# Tuning a nanobody against an ASCH domain protein

The target, an ASCH domain-containing protein from Verrucomicrobia bacterium SCN 57-15: MILSFGLAKAPALAKTKTVTRRDWSDKYASQFRPGTIHSAWTAAPYARGKFIGKIEIISIQREALVNLSKSREYAREELRKEGGLWTLPEFLKLFEELRFGHPFRVEFKWL

The starting nanobody: EVQLVESGGGLVQAGGSLRLSCVASGITFGSEIMAWYRQPPGNERDWVATIVGTLTFYADSVKGRFTVSRDNAKNTLYLQMNSLEPEDTATYYCWDWDNDIWGQGTLVTVSS

Here is the predicted structure of the unmutated complex.
């Protein structure tokens, strides 16, 4: 499968991003089982995206978005893994327009 | 230095309502994340509600009955508690996530 990293392009290109949160259906998310290998892109190929590299899924599960607000230490570590681009308020507000409370937390490694 | 003071707790009959207030001193509107927690007698502190800007989140046990809100001009966080049940009996605490500061708590007792 293809994963695009448009909002987090720089940390994806640097391969420092190891977690992403996605508003996927359960059906779509089922394609990203642990151990599966996928292609990371800066955007879709038809949108002039560039191939970044291959990733292997470590884990995928729904997690309440609000859990980030329950521990400052957890938030700090997760924001670092997301690419280090946002404070917690900034990160949570990205999802305000999307209105999802339980995105899939996808952890992966670069190959 | 920032301090949080909760008020509005008390004794109320089941089915009743209370509004809790948490007044912040020394905080400006830069504190974006605030929350309510509660500690039932003899139990651990449980999460109740969180507000992030205009976004609100609720524990399943209070969703539809409790409303968190804030008045930024007054540096005050509110918890409107409706349809109170005996299991809502607890000391209620506000938490300023940005400054990592807790209030001293306000006791809510819901009688059957």
């Amino acid at each position: 499968m293809i994963l695009s990293f448009g909002l987090a392009k720089a940390p994806a290109l640097a391969k420092t991003k190891t977690v992403t949160r996605r508003d996927w259906s359960d059906k779509y998310a089922s394609q990203f089982r642990p151990g599966t290998i996928h292609s990371a892109w800066t955007a879709a190929p038809y949108a002039r995206g560039k191939f970044i590299g291959k990733i292997e899924i470590i884990s995928i599960q729904r997690e309440a978005l609000v859990n980030l607000s329950k521990s400052r230490e957890y938030a700090r570590e997760e924001l670092r893994k997301e690419g280090g681009l946002w404070t917690l308020p900034e990160f949570l507000k990205l999802f305000e327009e999307l209105r999802f409370g339980h995105p899939f937390r996808v952890e992966f490694k670069w190959l | 230095e920032v301090q949080l003071v909760e008020s509005g707790g008390g004794l109320v009959q089941a089915g009743g309502s209370l509004r809790l207030s948490c007044v912040a001193s020394g905080i400006t509107f830069g504190s974006e994340i605030m929350a309510w927690y509660r500690q039932p007698p003899g139990n651990e502190r449980d999460w109740v509600a969180t507000i992030v800007g205009t976004l609100t989140f609720y524990a399943d046990s209070v969703k539809g009955r409790f409303t968190v809100s804030r008045d930024n001009a007054k540096n005050t966080l509110y918890l409107q508690m409706n349809s109170l049940e005996p299991e809502d009996t607890a000391t209620y605490y506000c938490w300023d996530w940005d400054n990592d500061i807790w209030g001293q708590g306000t006791l809510v007792t819901v009688s059957s």

The site is mostly helical. The target offers nonpolar side chains at V66, L88, P89 and L92, with polar S69 and charged K70, R72, K93 and E96 among them. The nanobody meets this surface with its three binding loops, CDR1 to CDR3, and framework residue W47. Residues are numbered sequentially along each chain, without an antibody numbering scheme.

All structures and effects here come from modelling, and none has been checked by experiment. Each mutant carries substitutions in the nanobody and is compared with the working design, the best one so far.

## 1. L55I and D100N

Problem: What happens when L55I in CDR2 is paired with D100N in CDR3?

Solution: The prediction is essentially unchanged, so the starting sequence remains the working design. I55 keeps leucine's contact with target E96 and adds target K93 and R99, while binder F57 also reaches R99. N100 still lies against target R72 but, being neutral, loses the salt bridge. These gains and losses may offset each other.

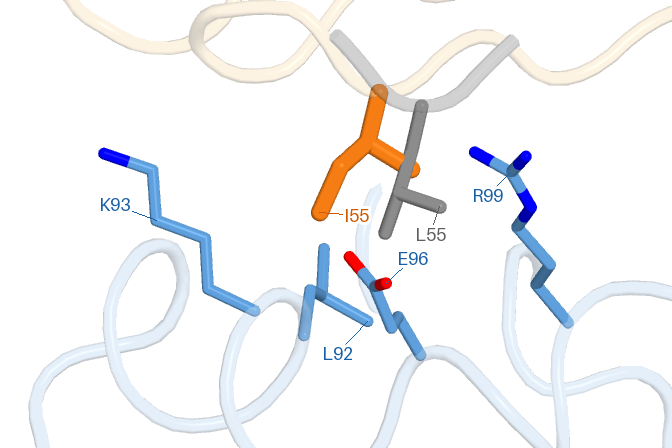
L55I near target L92, K93, E96 and R99, with the old side chain gray, the new one orange and target residues blue. These views use one predicted model apiece and draw its polar contacts as dashes; a bond that most other predictions lack is treated as absent in the text.

## 2. F57Y and D100N

Problem: How does D100N fare alongside F57Y in CDR2?

Solution: This mutant is predicted to stabilize the complex and becomes the working design. Y57 rests on target V66 as phenylalanine did, now carrying a hydroxyl. N100 touches target R72 without the salt bridge. These contacts do not explain the gain, and neither substitution can take sole credit.

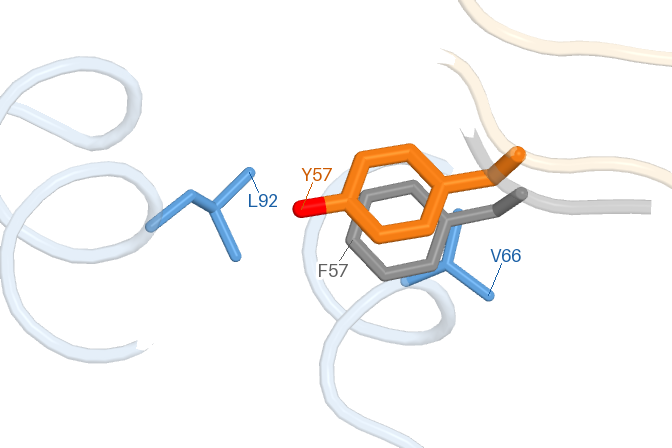
F57Y beside target V66 and L92.

## 3. N100E

Problem: What does a negative charge, introduced by N100E, do in CDR3?

Solution: It comes out behind in the prediction. E100 forms a salt bridge with target R72, and binder W97 gains contact with target S71. However, binder W95 loses target K70 and R72, and W97 loses its hydrogen bond to the target S69 backbone. The longer side chain may reach its partner at the expense of the loop's fit.

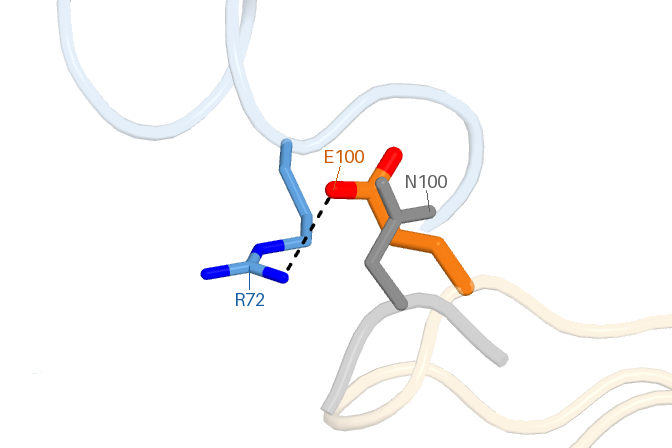
N100E beside target R72.

## 4. L55T

Problem: What is the effect of placing a smaller, polar residue in CDR2 with L55T?

Solution: The substitution is predicted to destabilize the complex. In the working design, L55 lies against both K93 and E96 of the target, whereas T55 touches only E96. Charged side chains have nonpolar stems, and leucine probably covers these better.

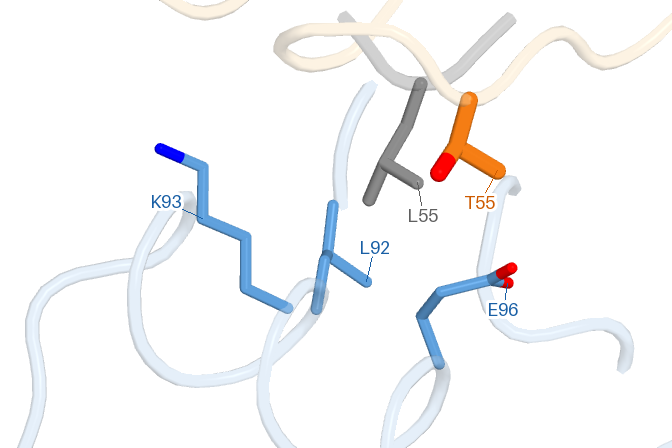
L55T near target L92, K93 and E96.

## 5. I33A and Y57F

Problem: What follows from I33A in CDR1 together with the reversion Y57F?

Solution: The mutant falls far behind in the prediction, with no reliable binding geometry. I33 had covered target L88 and P89, and Y57 had rested on target V66. Alanine offers much less nonpolar surface, a plausible cost, but the tyrosine hydroxyl disappears at the same time.

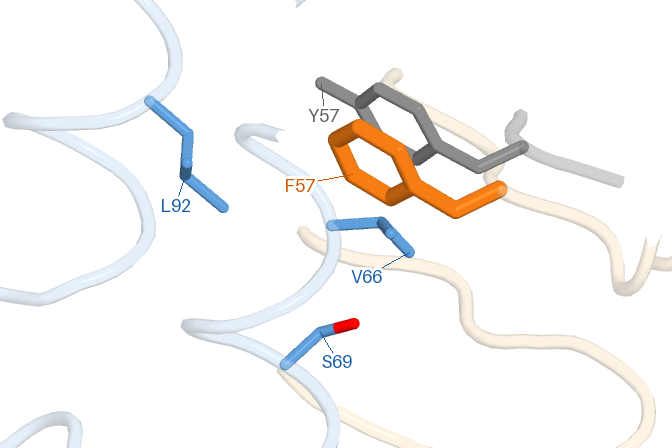
Y57F near target V66, S69 and L92.

## 6. D98Y and N100S

Problem: How does CDR3 respond to D98Y combined with N100S?

Solution: Strong destabilization is predicted, and the model cannot place the nanobody with confidence. In the working design, D98 only grazes target R72, while N100 lies against it. Adding a ring and shortening a nearby side chain may reshape the loop, though their effects cannot be separated.

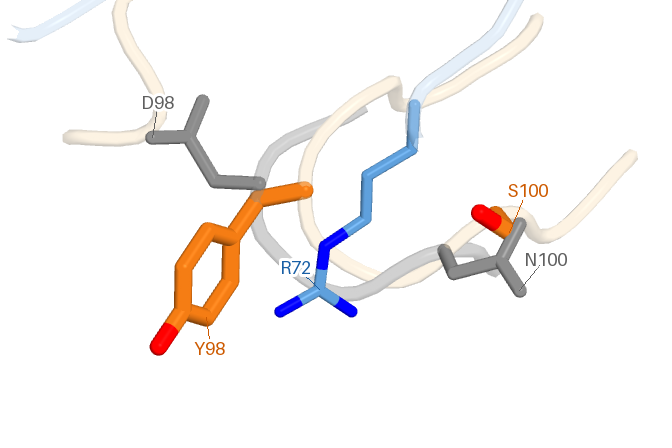
D98Y and N100S around target R72.

## 7. Y57R and D98L

Problem: What comes of combining Y57R in CDR2 with D98L in CDR3?

Solution: The pair comes out far behind, without a dependable predicted arrangement. Arginine replaces the ring on target V66 with a flexible, charged chain, and leucine removes an acid near target R72. Both make the binder more positive, which may suit this lysine- and arginine-bearing site poorly.

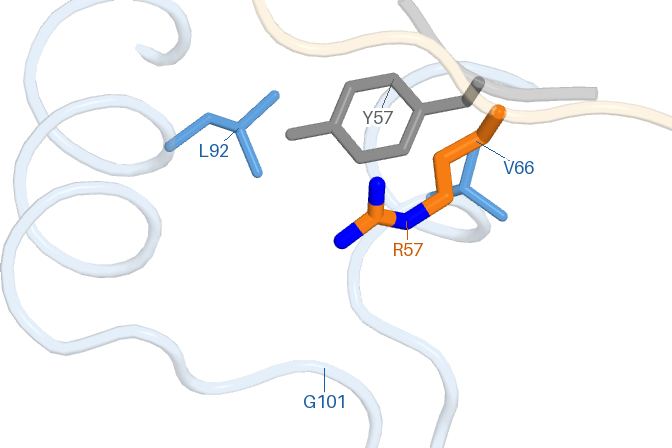
Y57R near target V66, L92 and G101.

## 8. I33V and N100D

Problem: What happens when I33V shortens a CDR1 side chain and N100D restores the original aspartate?

Solution: Together they are predicted to destabilize the complex. V33 keeps target P89 but no longer reaches target L88. D100 regains the salt bridge to target R72, and binder T50 gains a hydrogen bond to target S69. The lost nonpolar contact may matter, although either substitution could be responsible.

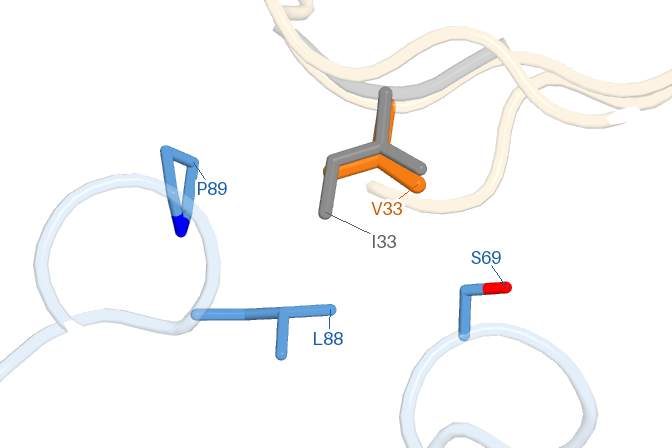
I33V near target S69, L88 and P89.

## 9. E32Y and V52M

Problem: What do two larger residues, E32Y in CDR1 and V52M in CDR2, bring?

Solution: The prediction stays about level, and neither is kept. Y32 gives up the salt bridge to target K93 but lies along target P89, L92, K93 and E96, hydrogen bonding to the last. M52 keeps target L92 and trades P89 for L65 and V66.

Elsewhere, binder I33 gains target L92 and binder W97 gains target P89, but binder L55 loses target K93 and E96, and binder W95 loses target K70. The interface seems to be rearranged for no net benefit.

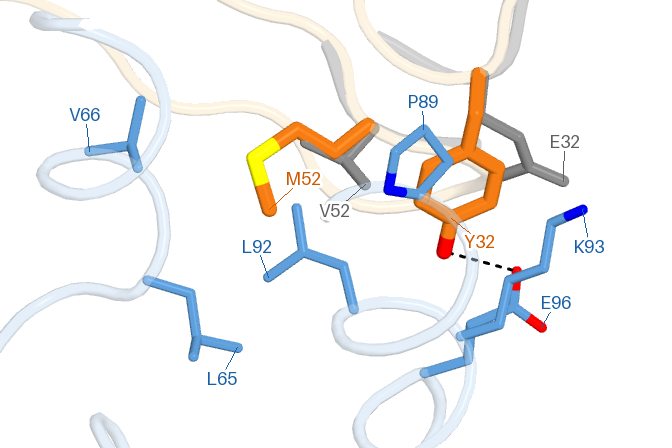
E32Y and V52M near target L65, V66, P89, L92, K93 and E96, with the old binder laid onto the new pose.

## 10. L55F and N100W

Problem: How do the aromatic substitutions L55F and N100W fare together?

Solution: They are predicted to destabilize the complex severely, leaving its geometry uncertain. L55 had fitted against target K93 and E96, and N100 against target R72. Rigid rings may be too bulky at either position.

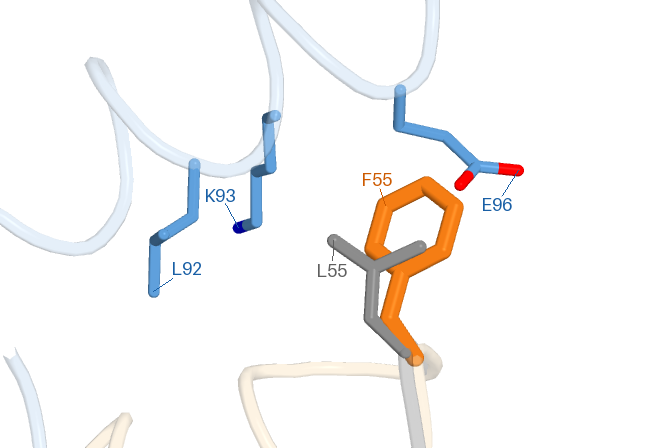
L55F near target L92, K93 and E96, with the mutant laid onto the earlier design's pose.

## 11. L55Y

Problem: What does a hydroxyl-bearing ring do on its own, in L55Y?

Solution: This mutant comes out behind in the prediction. Y55 touches target E96 and hydrogen bonds to it, but loses leucine's contact with target K93. An exposed hydrogen bond competes with water and may not repay the poorer fit.

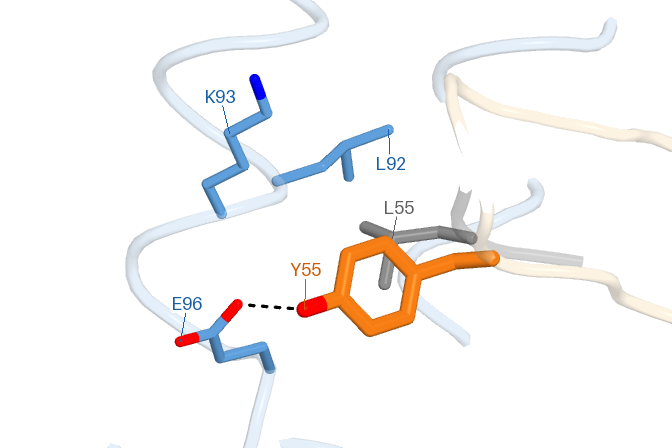
L55Y near target L92, K93 and E96.

## 12. L55S

Problem: What happens when the same position shrinks with L55S?

Solution: A large destabilization is predicted. S55 loses target K93 and hardly reaches target E96. Serine has even less carbon surface than threonine, which fits the idea that this position needs to cover both target side chains.

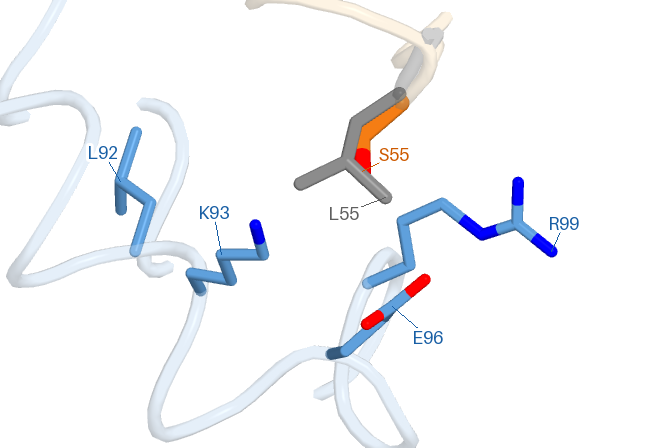
L55S near target L92, K93, E96 and R99.

## 13. W97F

Problem: What is the effect of a smaller aromatic residue in CDR3, W97F?

Solution: It comes out ahead in the prediction and joins the working design. F97 keeps the contacts with target S69, R72 and L88, and its backbone still hydrogen bonds to R72. It loses target A75 and, lacking tryptophan's ring NH, the hydrogen bond to the S69 backbone. The smaller ring may settle more easily, but the contacts alone do not account for the gain.

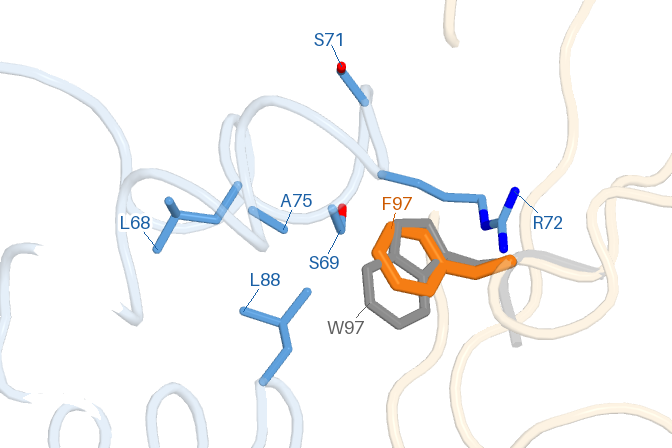
W97F among target L68, S69, S71, R72, A75 and L88.

## 14. F97E

Problem: How does an acid fare in place of that ring, with F97E?

Solution: The complex is predicted to be greatly destabilized, and no trustworthy arrangement emerges. F97 had nestled among target S69, R72 and L88. Glutamate could in principle pair with the arginine, but it probably cannot replace a broad nonpolar face against the leucine.

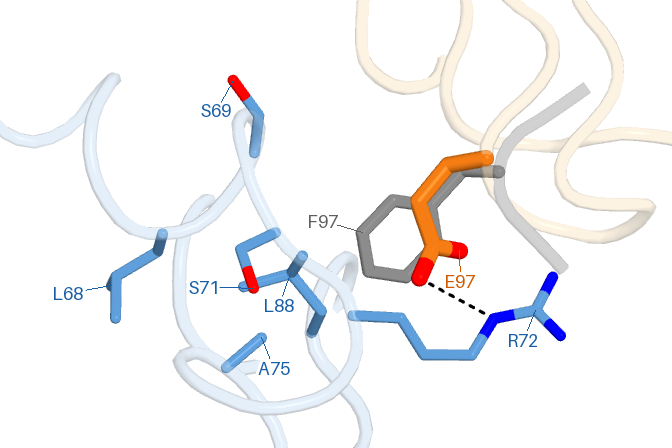
F97E among target L68, S69, S71, R72, A75 and L88.

## 15. L55I

Problem: What does L55I do by itself in the present working design?

Solution: It makes no appreciable difference to the prediction, so L55 stays. Both residues lie against target K93 and E96. Their matching size and nonpolar character appear to matter more than where the chain branches.

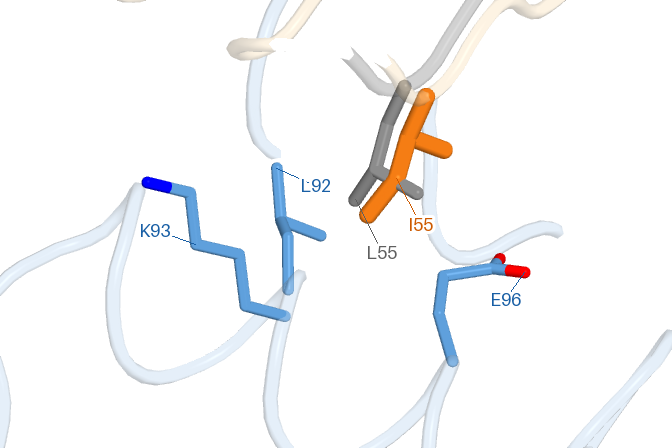
L55I near target L92, K93 and E96.

## 16. E32Y

Problem: How does E32Y behave without V52M?

Solution: The predicted result is again about even, and E32 is retained. Y32 keeps target P89 but loses the salt bridge to target K93. Binder L55 also loses K93, and binder Y57 loses the contact and hydrogen bond that it now makes with target E96 in the working design. The contacts do not show why these losses cost so little.

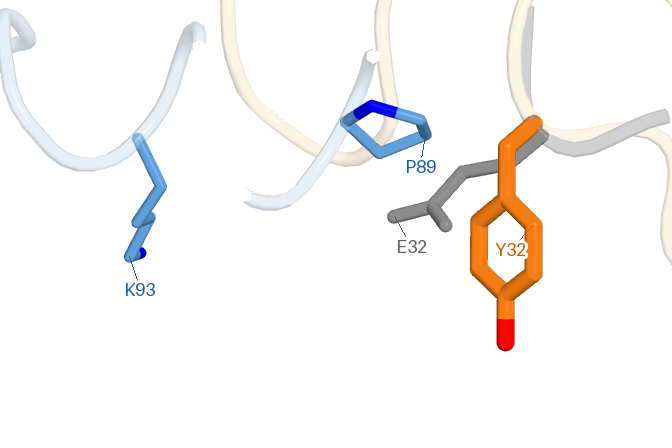
E32Y beside target P89 and K93.

## 17. L55D

Problem: What does a short acidic side chain do in CDR2, with L55D?

Solution: The mutant lands far behind in the prediction, and its placement is unreliable. Aspartate removes leucine's nonpolar cover from target K93 and E96. Although it might attract the lysine, it may also repel the glutamate.

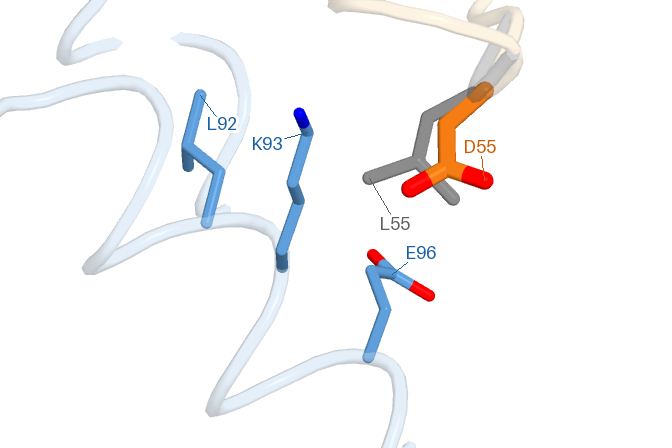
L55D near target L92, K93 and E96, with the mutant laid onto the earlier design's pose.

## 18. Y57I

Problem: What follows when Y57I swaps a ring for a branched aliphatic side chain?

Solution: Severe destabilization is predicted, with no convincing bound arrangement. Y57 had spanned target V66 and E96, hydrogen bonding to the latter. Isoleucine is shorter and has no hydroxyl, so it probably cannot serve both partners.

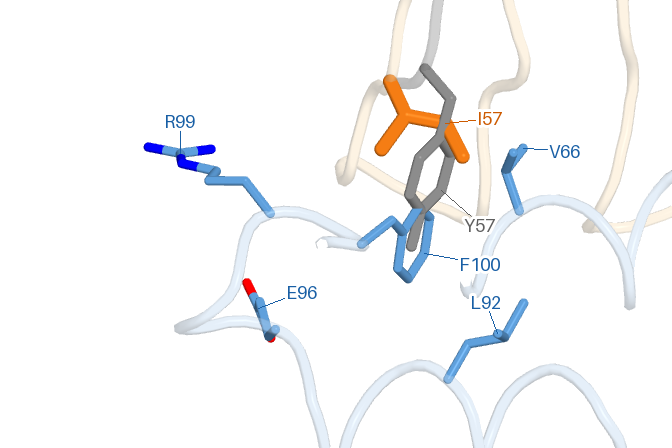
Y57I near target V66, L92, E96, R99 and F100.

## 19. N100H

Problem: How does a small polar ring fare in CDR3, with N100H?

Solution: It comes out far behind in the prediction. H100 makes only marginal contact with target R72. Binder W95 loses R72 and binder F97 loses its backbone hydrogen bond to it, while they gain target S69 and A75, respectively. As with glutamate, a larger residue here seems to disturb the surrounding loop.

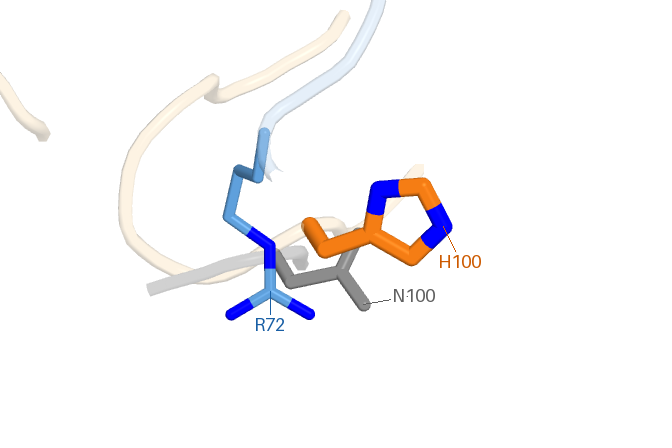
N100H beside target R72.

## The final design and the target's preferences

The best design overall carries F57Y, W97F and D100N. It comes out far ahead of the start in the prediction, with moderate confidence in the modelled interface.

The final sequence: EVQLVESGGGLVQAGGSLRLSCVASGITFGSEIMAWYRQPPGNERDWVATIVGTLTYYADSVKGRFTVSRDNAKNTLYLQMNSLEPEDTATYYCWDFDNNIWGQGTLVTVSS

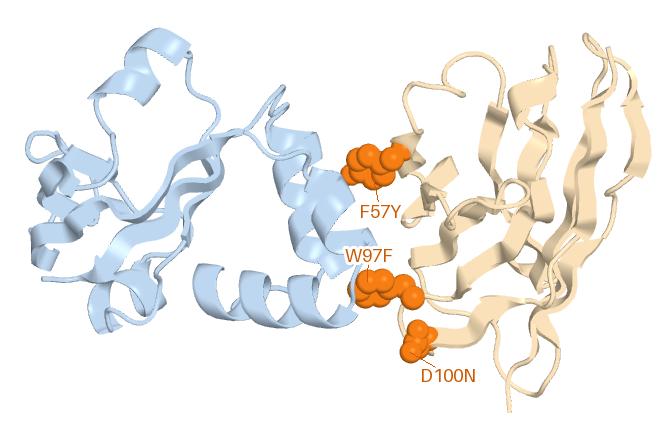
The final complex, with the target pale blue, the binder pale orange and the side chains that differ from the start as orange spheres.

The predictions favor nonpolar cover over the target's helices. Binder I33 and V52 cover target L88, P89 and L92, while binder W47 and T50 meet target V66. Binder position 55 suits leucine or isoleucine against target K93 and E96, and position 57 suits tyrosine, which reaches both V66 and E96. Position 32 accepts glutamate or tyrosine.

Around target R72, the favored CDR3 has W95, phenylalanine at 97 and a compact, neutral asparagine at 100, with the backbones of F97 and D98 hydrogen bonding to the arginine.

The predictions argue against small polar residues, aspartate or tyrosine at binder position 55, isoleucine at 57, glutamate at 97, and glutamate or histidine at 100. Shrinking I33 or replacing D98 also looks risky, though that evidence comes only from double mutants. Overall, they favor a close fit over an added salt bridge or hydrogen bond that costs existing contacts.